# Swapping residues in a nanobody against an HPt domain-containing protein

The target was an HPt domain-containing protein from Gammaproteobacteria, possibly one domain of it: MIDKQKFQEIKEIMGDGFDDFIKLFLQELQADIDILQHTADFDIIHLKAHSQKSSCLLMGAIELADIFLHIEQLAKDKKNVVKLIDKLPVLLKKISQIL

The starting binder was a 117-residue nanobody (VHH): EVQLVESGGGLVQPGGSLRLSCAASGGTSSNFPWGWFRQAPGKEREFVAAILISSGGTAYADSVKGRFTISADNSKNTAYLQMNSLKPEDTAVYYCAKDFLSPNVDWGQGTLVTVSS

Predicted structure:
Amino acid sequence: MIDKQKFQEIKEIMGDGFDDFIKLFLQELQADIDILQHTADFDIIHLKAHSQKSSCLLMGAIELADIFLHIEQLAKDKKNVVKLIDKLPVLLKKISQIL
Amino acid sequence: EVQLVESGGGLVQPGGSLRLSCAASGGTSSNFPWGWFRQAPGKEREFVAAILISSGGTAYADSVKGRFTISADNSKNTAYLQMNSLKPEDTAVYYCAKDFLSPNVDWGQGTLVTVSS
């Protein structure tokens, strides 16, 4: 789910740079999802999940932020994260279609 | 709280180049993006460029694409704006910001760039 008010605020701040900034956000998110799908290193998983949780909260991508929060918590404890990581590509595609 | 100090502004001829710096001190560690904004006389502040700390990915306003480059050195807590092929319409006070998506952005005094013959 996207916080519409937050996106409107970002659009007003960014002006004609908004589309490029959103593309950047989506590109970064896709790149990190690709890394998460191919790594077994819990330190990398924790770092990427923490970073993307923060970015998603700022952009108003609340559903993604919640998933990254849970991945972050599980990775800190070296617990299995595969189920949660597998949700990310579907949510990214959904958010990309709204934007 | 974060203190931001912009520097590197000055007078330059059209077609010239300048490199702006923004040094941050204090505040909390964050993954929030660096941003450069500018305000020309009689106009509202407008976005210029952003860089994400996590990846180094960048975004630009249409008016500066291909001419300006934002970069960051996380070890120095500093962001840069390389401005090439400067035009008179680039004349403005340039501001840096960290966490500019937050509702409580602290703006500094800025650095003046004047592009004139």

The site lay mostly on the target's helices. It offered the hydrophobic side chains of Ile10, Ile13, Met14, Phe21, Leu24, Phe25, Leu58 and Met59, the charges of Lys6, Asp16, Asp20 and Glu28, and a polar stretch comprising Ser51, Gln52, Ser54 and Ser55.

All structures and binding effects here were inferred by computation, and none was observed in an experiment. Residues are numbered sequentially along each chain, without an antibody numbering scheme. Each variant was built on the running best and compared with it, and its swaps were carried forward only if it came out ahead. The starting design had no reliably modelled position on the target.

## Phe32Met + Gly57Arg

Swapping Phe32 in CDR1 for methionine and Gly57 in CDR2 for arginine was expected to reduce affinity. The binder lost an aromatic ring and gained a long, positive side chain. Neither design could be placed with confidence, so no contacts explained the result.

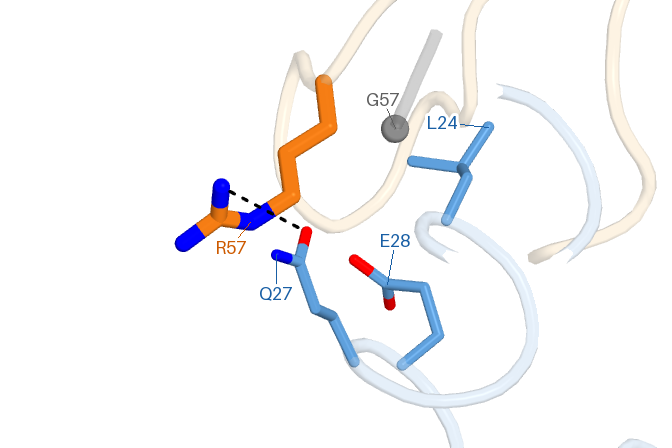
Gly57Arg is shown with target Leu24, Gln27 and Glu28, with the old side chain gray, the new one orange and target residues blue. Each close-up shows one of several predicted models, with close polar atoms joined by dashes; a bond that most other predictions lack is treated as absent in the text.

## Phe32Asn + Leu101Tyr

With asparagine at 32 and tyrosine at 101 in CDR3, the predicted effect was reduced affinity. One swap replaced a ring with a small polar amide, and the other replaced a branched hydrocarbon with a bulky phenol. The binding geometry was again too uncertain to interpret.

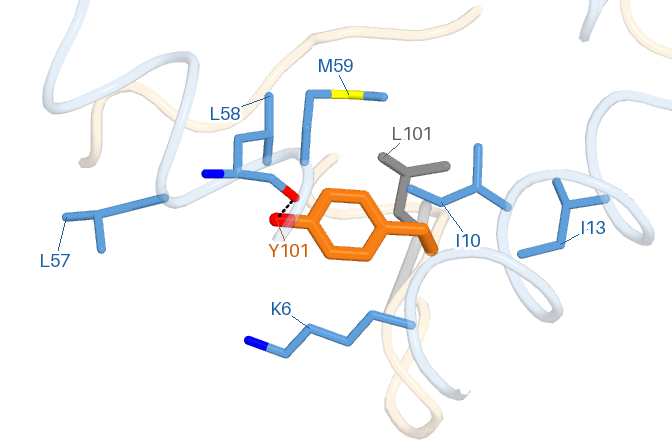
Leu101Tyr is shown with target Lys6, Ile10, Ile13 and Leu58, with the old binder laid onto the new pose.

## Leu52Phe + Thr58Ala

Two CDR2 swaps, Leu52Phe + Thr58Ala, were expected to enhance affinity greatly, and this variant became the running best. The binder now had a well-defined pose, in which its Phe52 lay against target Phe21, Leu24, Phe25 and Glu28, while its Ala58 only grazed target Leu24.

An aromatic ring plausibly suited this largely hydrophobic patch. However, trimming the threonine could also have helped the loop settle, so neither swap could be credited alone.

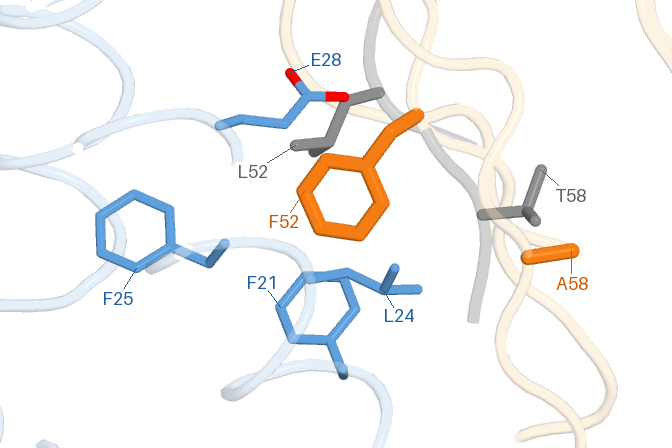
Leu52Phe + Thr58Ala is shown with target Phe21, Leu24, Phe25 and Glu28.

## Phe32Met + Leu101Ile

Methionine at 32 together with isoleucine at 101 was expected to reduce affinity sharply. The binder's Phe32 had spanned target Phe21, Ser55, Leu58 and Met59, whereas methionine reached only target Ser54 and Leu58. Like the leucine before it, Ile101 touched target Ile10, Ile13 and Leu58, but the backbone hydrogen bond to target Lys6 gave way to simple packing. Losing either the ring or that bond could have been costly.

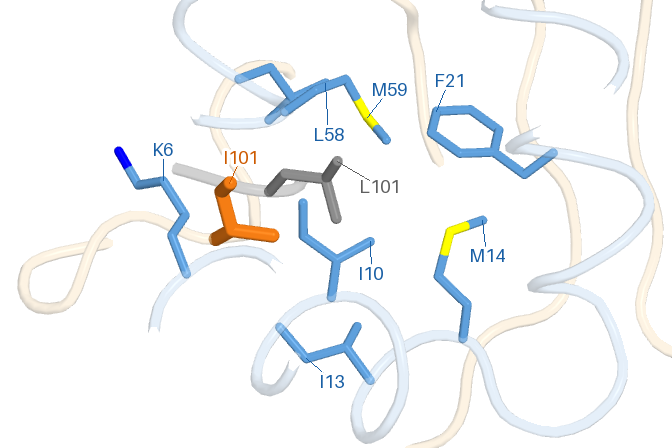
Leu101Ile appears among target Lys6, Ile10, Ile13 and Leu58.

## Pro33Met + Ser102Leu

For Pro33Met in CDR1 and Ser102Leu in CDR3, the prediction was a large reduction in affinity. Binder residue 33 still met target Phe21, and Leu102 rested on target Leu58, which serine had only brushed. Elsewhere, binder Asn31 lost its hydrogen bond to target Ser51, and binder Phe32 and Ala50 parted from target Met59 and Phe21, respectively. The added bulk may have disturbed neighbouring contacts.

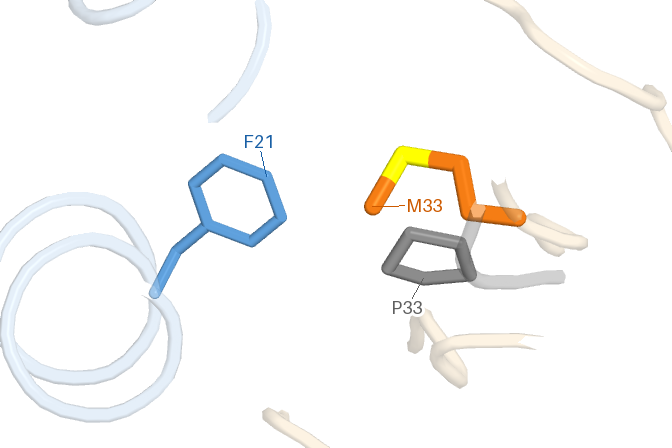
Pro33Met is drawn beside target Phe21.

## Phe52Leu + Leu101Phe

Restoring leucine at 52 while placing phenylalanine at 101 was expected to reduce affinity greatly. Binder residue 52 no longer reached target Phe25. The new Phe101 kept the backbone bond to target Lys6 and exchanged target Ile13 for Met14, Phe21 and Met59. Meanwhile, binder Phe32 lost target Ser55 and Met59, and binder Phe100 lost target Met14, suggesting that the rigid new ring competed for surface its neighbours already covered.

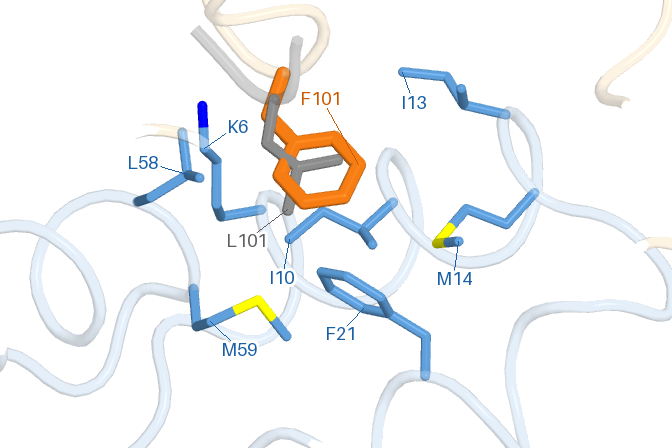
Leu101Phe is shown with target Ile10, Met14, Phe21, Leu58 and Met59.

## Phe52Arg + Leu101Glu

Arginine at 52 and glutamate at 101 were predicted to reduce affinity severely. No dependable pose remained. Both binder positions had faced mainly hydrophobic target residues, which would probably offer a charged group little compensation for the water it shed on burial.

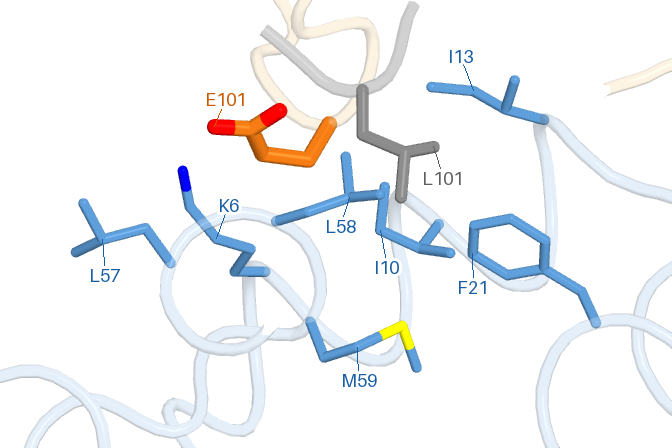
Leu101Glu appears with target Lys6, Ile10, Ile13 and Leu58.

## Ala50Asp + Gly57Gln

The CDR2 pair Ala50Asp + Gly57Gln was expected to reduce affinity. Glutamine made fuller contact with target Leu24 than glycine had, but aspartate put a charge where alanine had met the ring of target Phe21. Binder Pro33 and Ala59 both lost contact with that ring, consistent with a carboxylate being a poor neighbour for it.

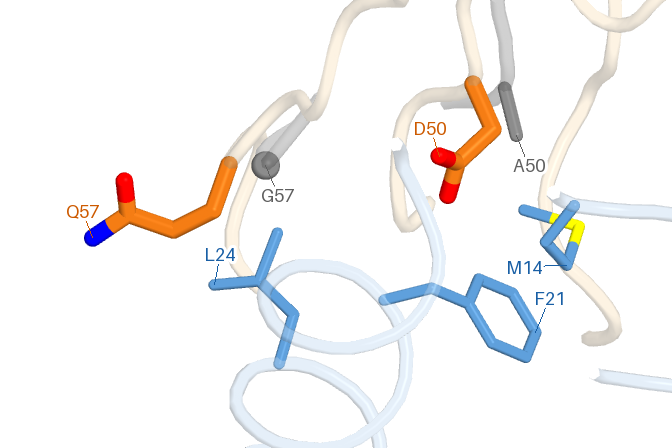
Ala50Asp + Gly57Gln is shown with target Met14, Phe21 and Leu24.

## Phe52Arg + Asp99Phe

Pairing Phe52Arg with Asp99Phe in CDR3 greatly reduced the expected affinity. The binder's Asp99 had rested against target Leu58, but the variant could not be placed reliably. This second loss of the pose with Arg52 suggested a mismatch with the patch around target Phe21 and Leu24, although the bulk at 99 could also have been responsible.

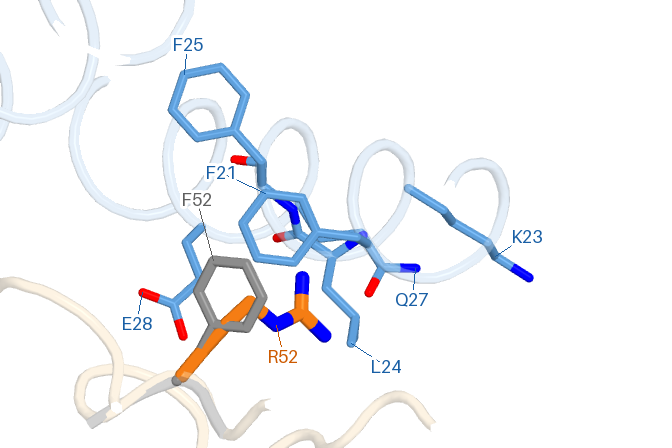
Phe52Arg is shown with target Phe21, Leu24, Phe25 and Glu28, with the variant laid onto the earlier design's pose.

## Phe52Leu + Leu101Val

Leucine at 52 combined with valine at 101 was expected to reduce affinity steeply. Binder Leu52 retained target Phe21, Leu24 and Phe25 but not Glu28. The shorter Val101 kept the backbone bond to target Lys6 yet fell short of target Ile13. Binder Gly57 gained a backbone hydrogen bond to target Glu28, while binder Asp62 came close to the like-charged target Asp20. Thinner packing and repulsion may have outweighed the new bond.

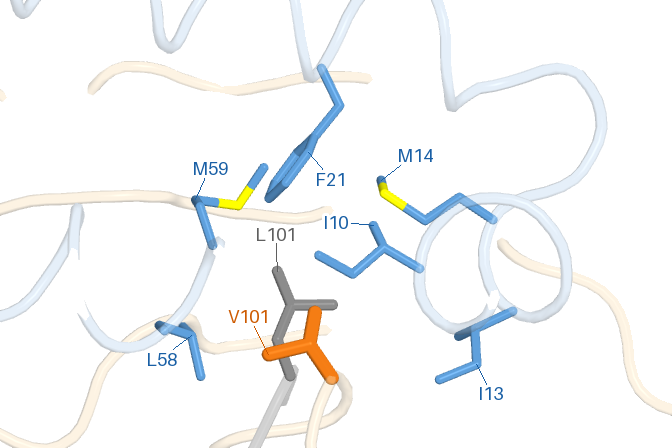
Leu101Val is drawn among target Ile10, Ile13 and Leu58.

## Phe32His + Leu101Ile

With histidine at 32 and isoleucine at 101, predicted affinity was much reduced. The pose became uncertain, leaving no new contacts to inspect. Histidine is smaller and more polar than phenylalanine, and isoleucine branches closer to the backbone than leucine. Both variants containing Ile101 had also replaced Phe32, so the effects could not be separated.

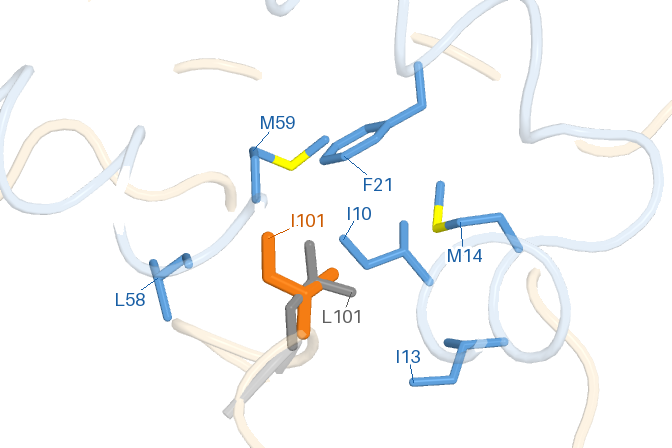
Leu101Ile is shown with target Ile10, Ile13, Met14 and Leu58.

## Phe32Leu + Phe100Leu

Replacing both Phe32 and CDR3's Phe100 with leucine was expected to reduce affinity greatly. Both binder rings had touched target Phe21, with Phe100 also covering target Met14, and without them no convincing pose emerged. Since leucine is hydrophobic too, the size or flat shape of at least one ring probably mattered.

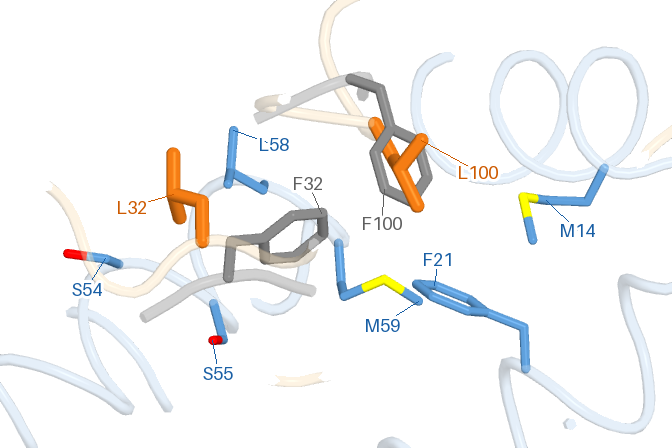
Phe32Leu + Phe100Leu appears with target Met14, Phe21, Ser55, Leu58 and Met59.

## Asp99Val + Phe100Leu

The adjacent swaps Asp99Val + Phe100Leu brought a large predicted reduction in affinity. The binder shifted, and its residue 99 moved from target Leu58 to Phe21. Its Leu100 left target Met14 and reached target Phe25, Ser55, Leu58 and Met59, while binder Phe32 lost the last three of these. Much of the new packing thus seemed merely to displace existing packing.

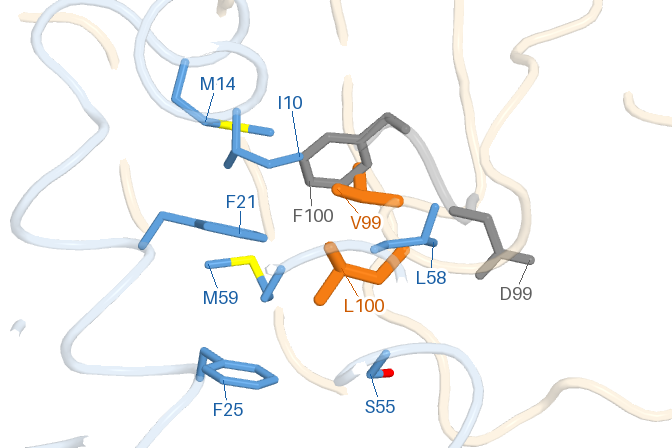
Asp99Val + Phe100Leu is shown with target Met14, Phe21, Phe25 and Leu58, with the old binder laid onto the new pose.

## Pro33Leu + Ser102Asp

Leucine at 33 and aspartate at 102 were expected to reduce affinity. Locally little changed: the first still met target Phe21, and the second still only skimmed target Leu58. The cost may have been indirect, as binder Phe100 lost target Phe21, binder Leu101 lost target Ile13, and binder Asn31 no longer bonded to target Ser51.

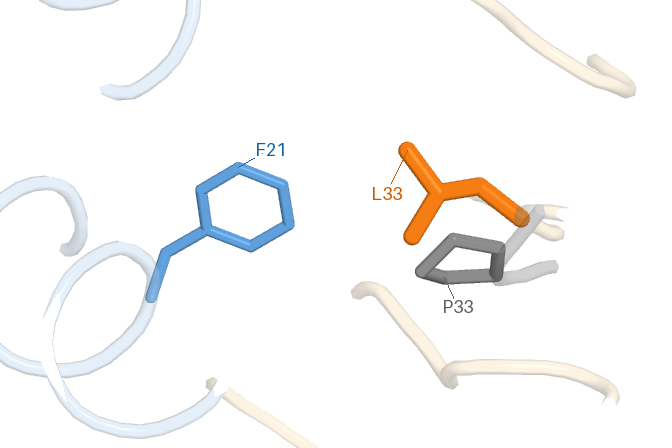
Pro33Leu is drawn next to target Phe21.

## Phe52Tyr + Ser102Glu

For tyrosine at 52 with glutamate at 102, the expectation was reduced affinity. Binder Tyr52 kept target Leu24 and Glu28 but lost Phe21 and Phe25, perhaps because its hydroxyl favored a more exposed position. Binder Glu102 made fuller contact with target Leu58, and binder Tyr60 gained a backbone hydrogen bond to target Asp20, but these additions apparently did not compensate.

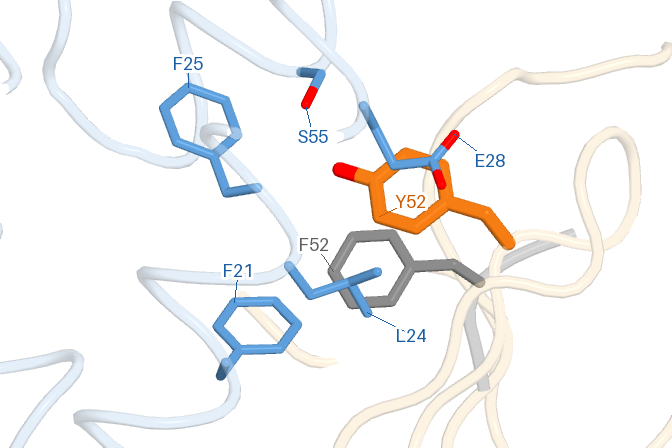
Phe52Tyr is shown with target Phe21, Leu24, Phe25 and Glu28.

## Pro33Ala + Leu101Met

Alanine at 33 and methionine at 101 were expected to enhance affinity, and both joined Phe52 and Ala58 in the running best. Binder Ala33 preserved the contact with target Phe21. Met101 kept the backbone bond to target Lys6 and the packing with target Ile10 and Leu58, while trading Ile13 for Phe21 and Met59. Binder Phe100 took over target Ile13, and binder Phe32 added target Phe25.

Flexible, unbranched methionine may have fitted this space without dislodging its neighbours as Phe101 seemed to, though Ala33 could also have helped. The bond from binder Asn31 to target Ser51 disappeared here too, so its loss alone was a weak explanation for earlier setbacks.

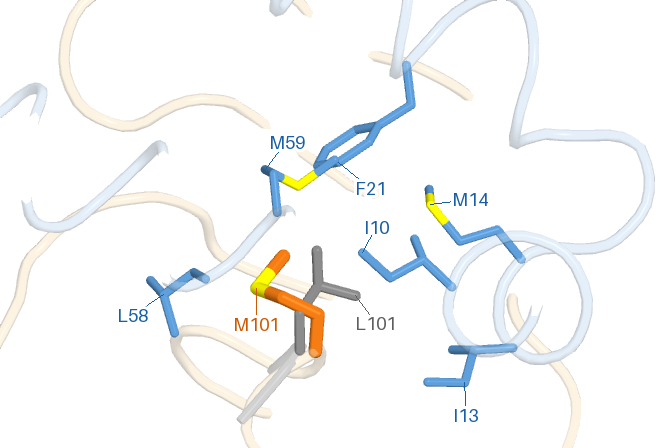
Leu101Met appears among target Ile10, Ile13, Phe21, Leu58 and Met59.

## Asp99Met + Phe100Leu

Introducing methionine at 99 and leucine at 100 was predicted to reduce affinity heavily. The binder's Phe100 had covered target Ile13, Met14 and Phe21, and the variant had no trustworthy pose. Phe100Leu had now fared badly with three different partners, which pointed to a role for the ring without isolating it.

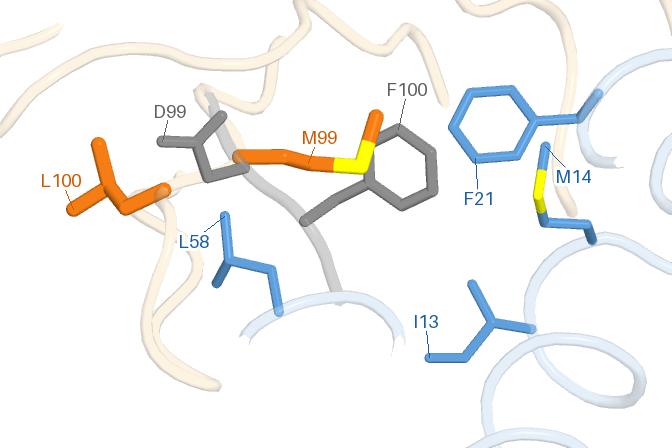
Asp99Met + Phe100Leu is shown with target Ile13, Met14, Phe21 and Leu58, with the variant laid onto the earlier design's pose.

## Phe52Leu + Ser54Arg

In CDR2, Phe52Leu + Ser54Arg was expected to enhance affinity, making this variant the running best. Binder Leu52 held target Phe21 and Leu24 but gave up Phe25 and Glu28. Where binder Ser54 had hydrogen-bonded to target Glu28, arginine formed a salt bridge, lay against target Ser51 and hydrogen-bonded to target Ser55. The binder's own Ser55 added a backbone hydrogen bond to target Glu28.

Arginine's length and charge plausibly suited this acidic, polar edge. Leu52 was evidently tolerated in this setting, though its own effect remained unknown.

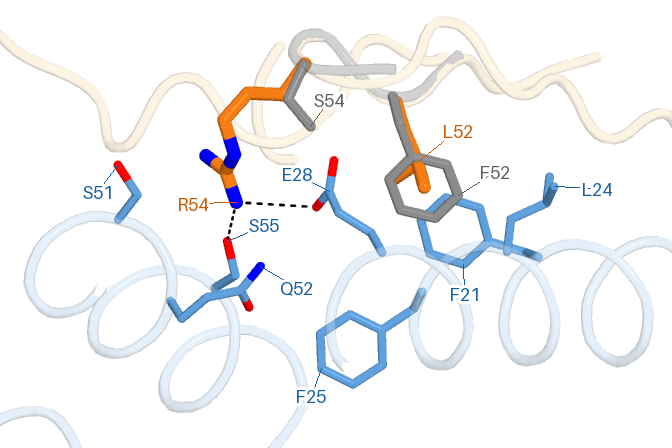
Phe52Leu + Ser54Arg is shown with target Phe21, Leu24, Glu28, Ser51 and Ser55.

## Pro33Ala + Ser54Arg + Thr58Ala + Leu101Met

The best design overall carried these four swaps, with position 52 back at its original leucine: EVQLVESGGGLVQPGGSLRLSCAASGGTSSNFAWGWFRQAPGKEREFVAAILIRSGGAAYADSVKGRFTISADNSKNTAYLQMNSLKPEDTAVYYCAKDFMSPNVDWGQGTLVTVSS

It was expected to have greatly enhanced affinity over the start, and its interface was modelled with confidence. The framework took part as well: binder Phe37 met target Ile13, binder Phe47 met target Met14 and Gly17, and binder Lys65 formed a salt bridge with target Asp20. Binder Asp62 made a backbone hydrogen bond with target Asp16, although this brought two negative charges close together.

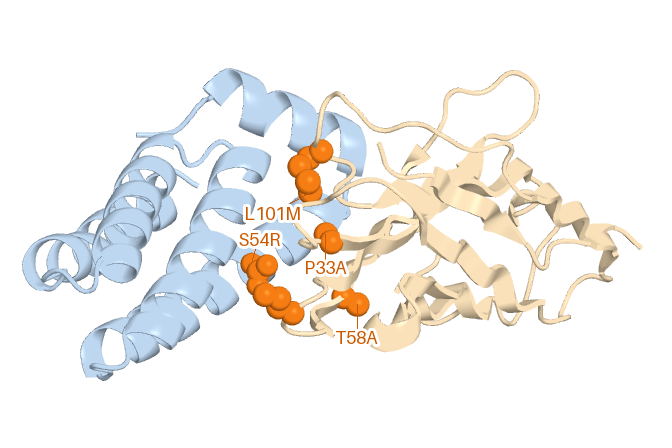
The whole final complex is shown with the target pale blue, the binder pale orange and the side chains that differ from the start as orange spheres.

## What this target wants from a binder

The predictions favored a closely fitted hydrophobic core around target Phe21 and Leu58. On the binder, that meant phenylalanine at 32 and 100, small nonpolar residues at 33 and 50, and flexible methionine at 101, with its backbone bonded to target Lys6. Position 52 accepted phenylalanine or, in a suitable setting, leucine. At the edge, the favored design set binder Arg54 and Lys65 against target Glu28 and Asp20.

The predictions argued against replacing the rings at binder positions 32 and 100, putting charges at 50, 52 or 101, enlarging 33 and 102, making 99 hydrophobic, or using aromatic or beta-branched residues at 101. Because every swap came paired with another, these preferences remained inferences. Across the variants, a new contact seemed most useful when the surrounding hydrophobic core stayed largely in place.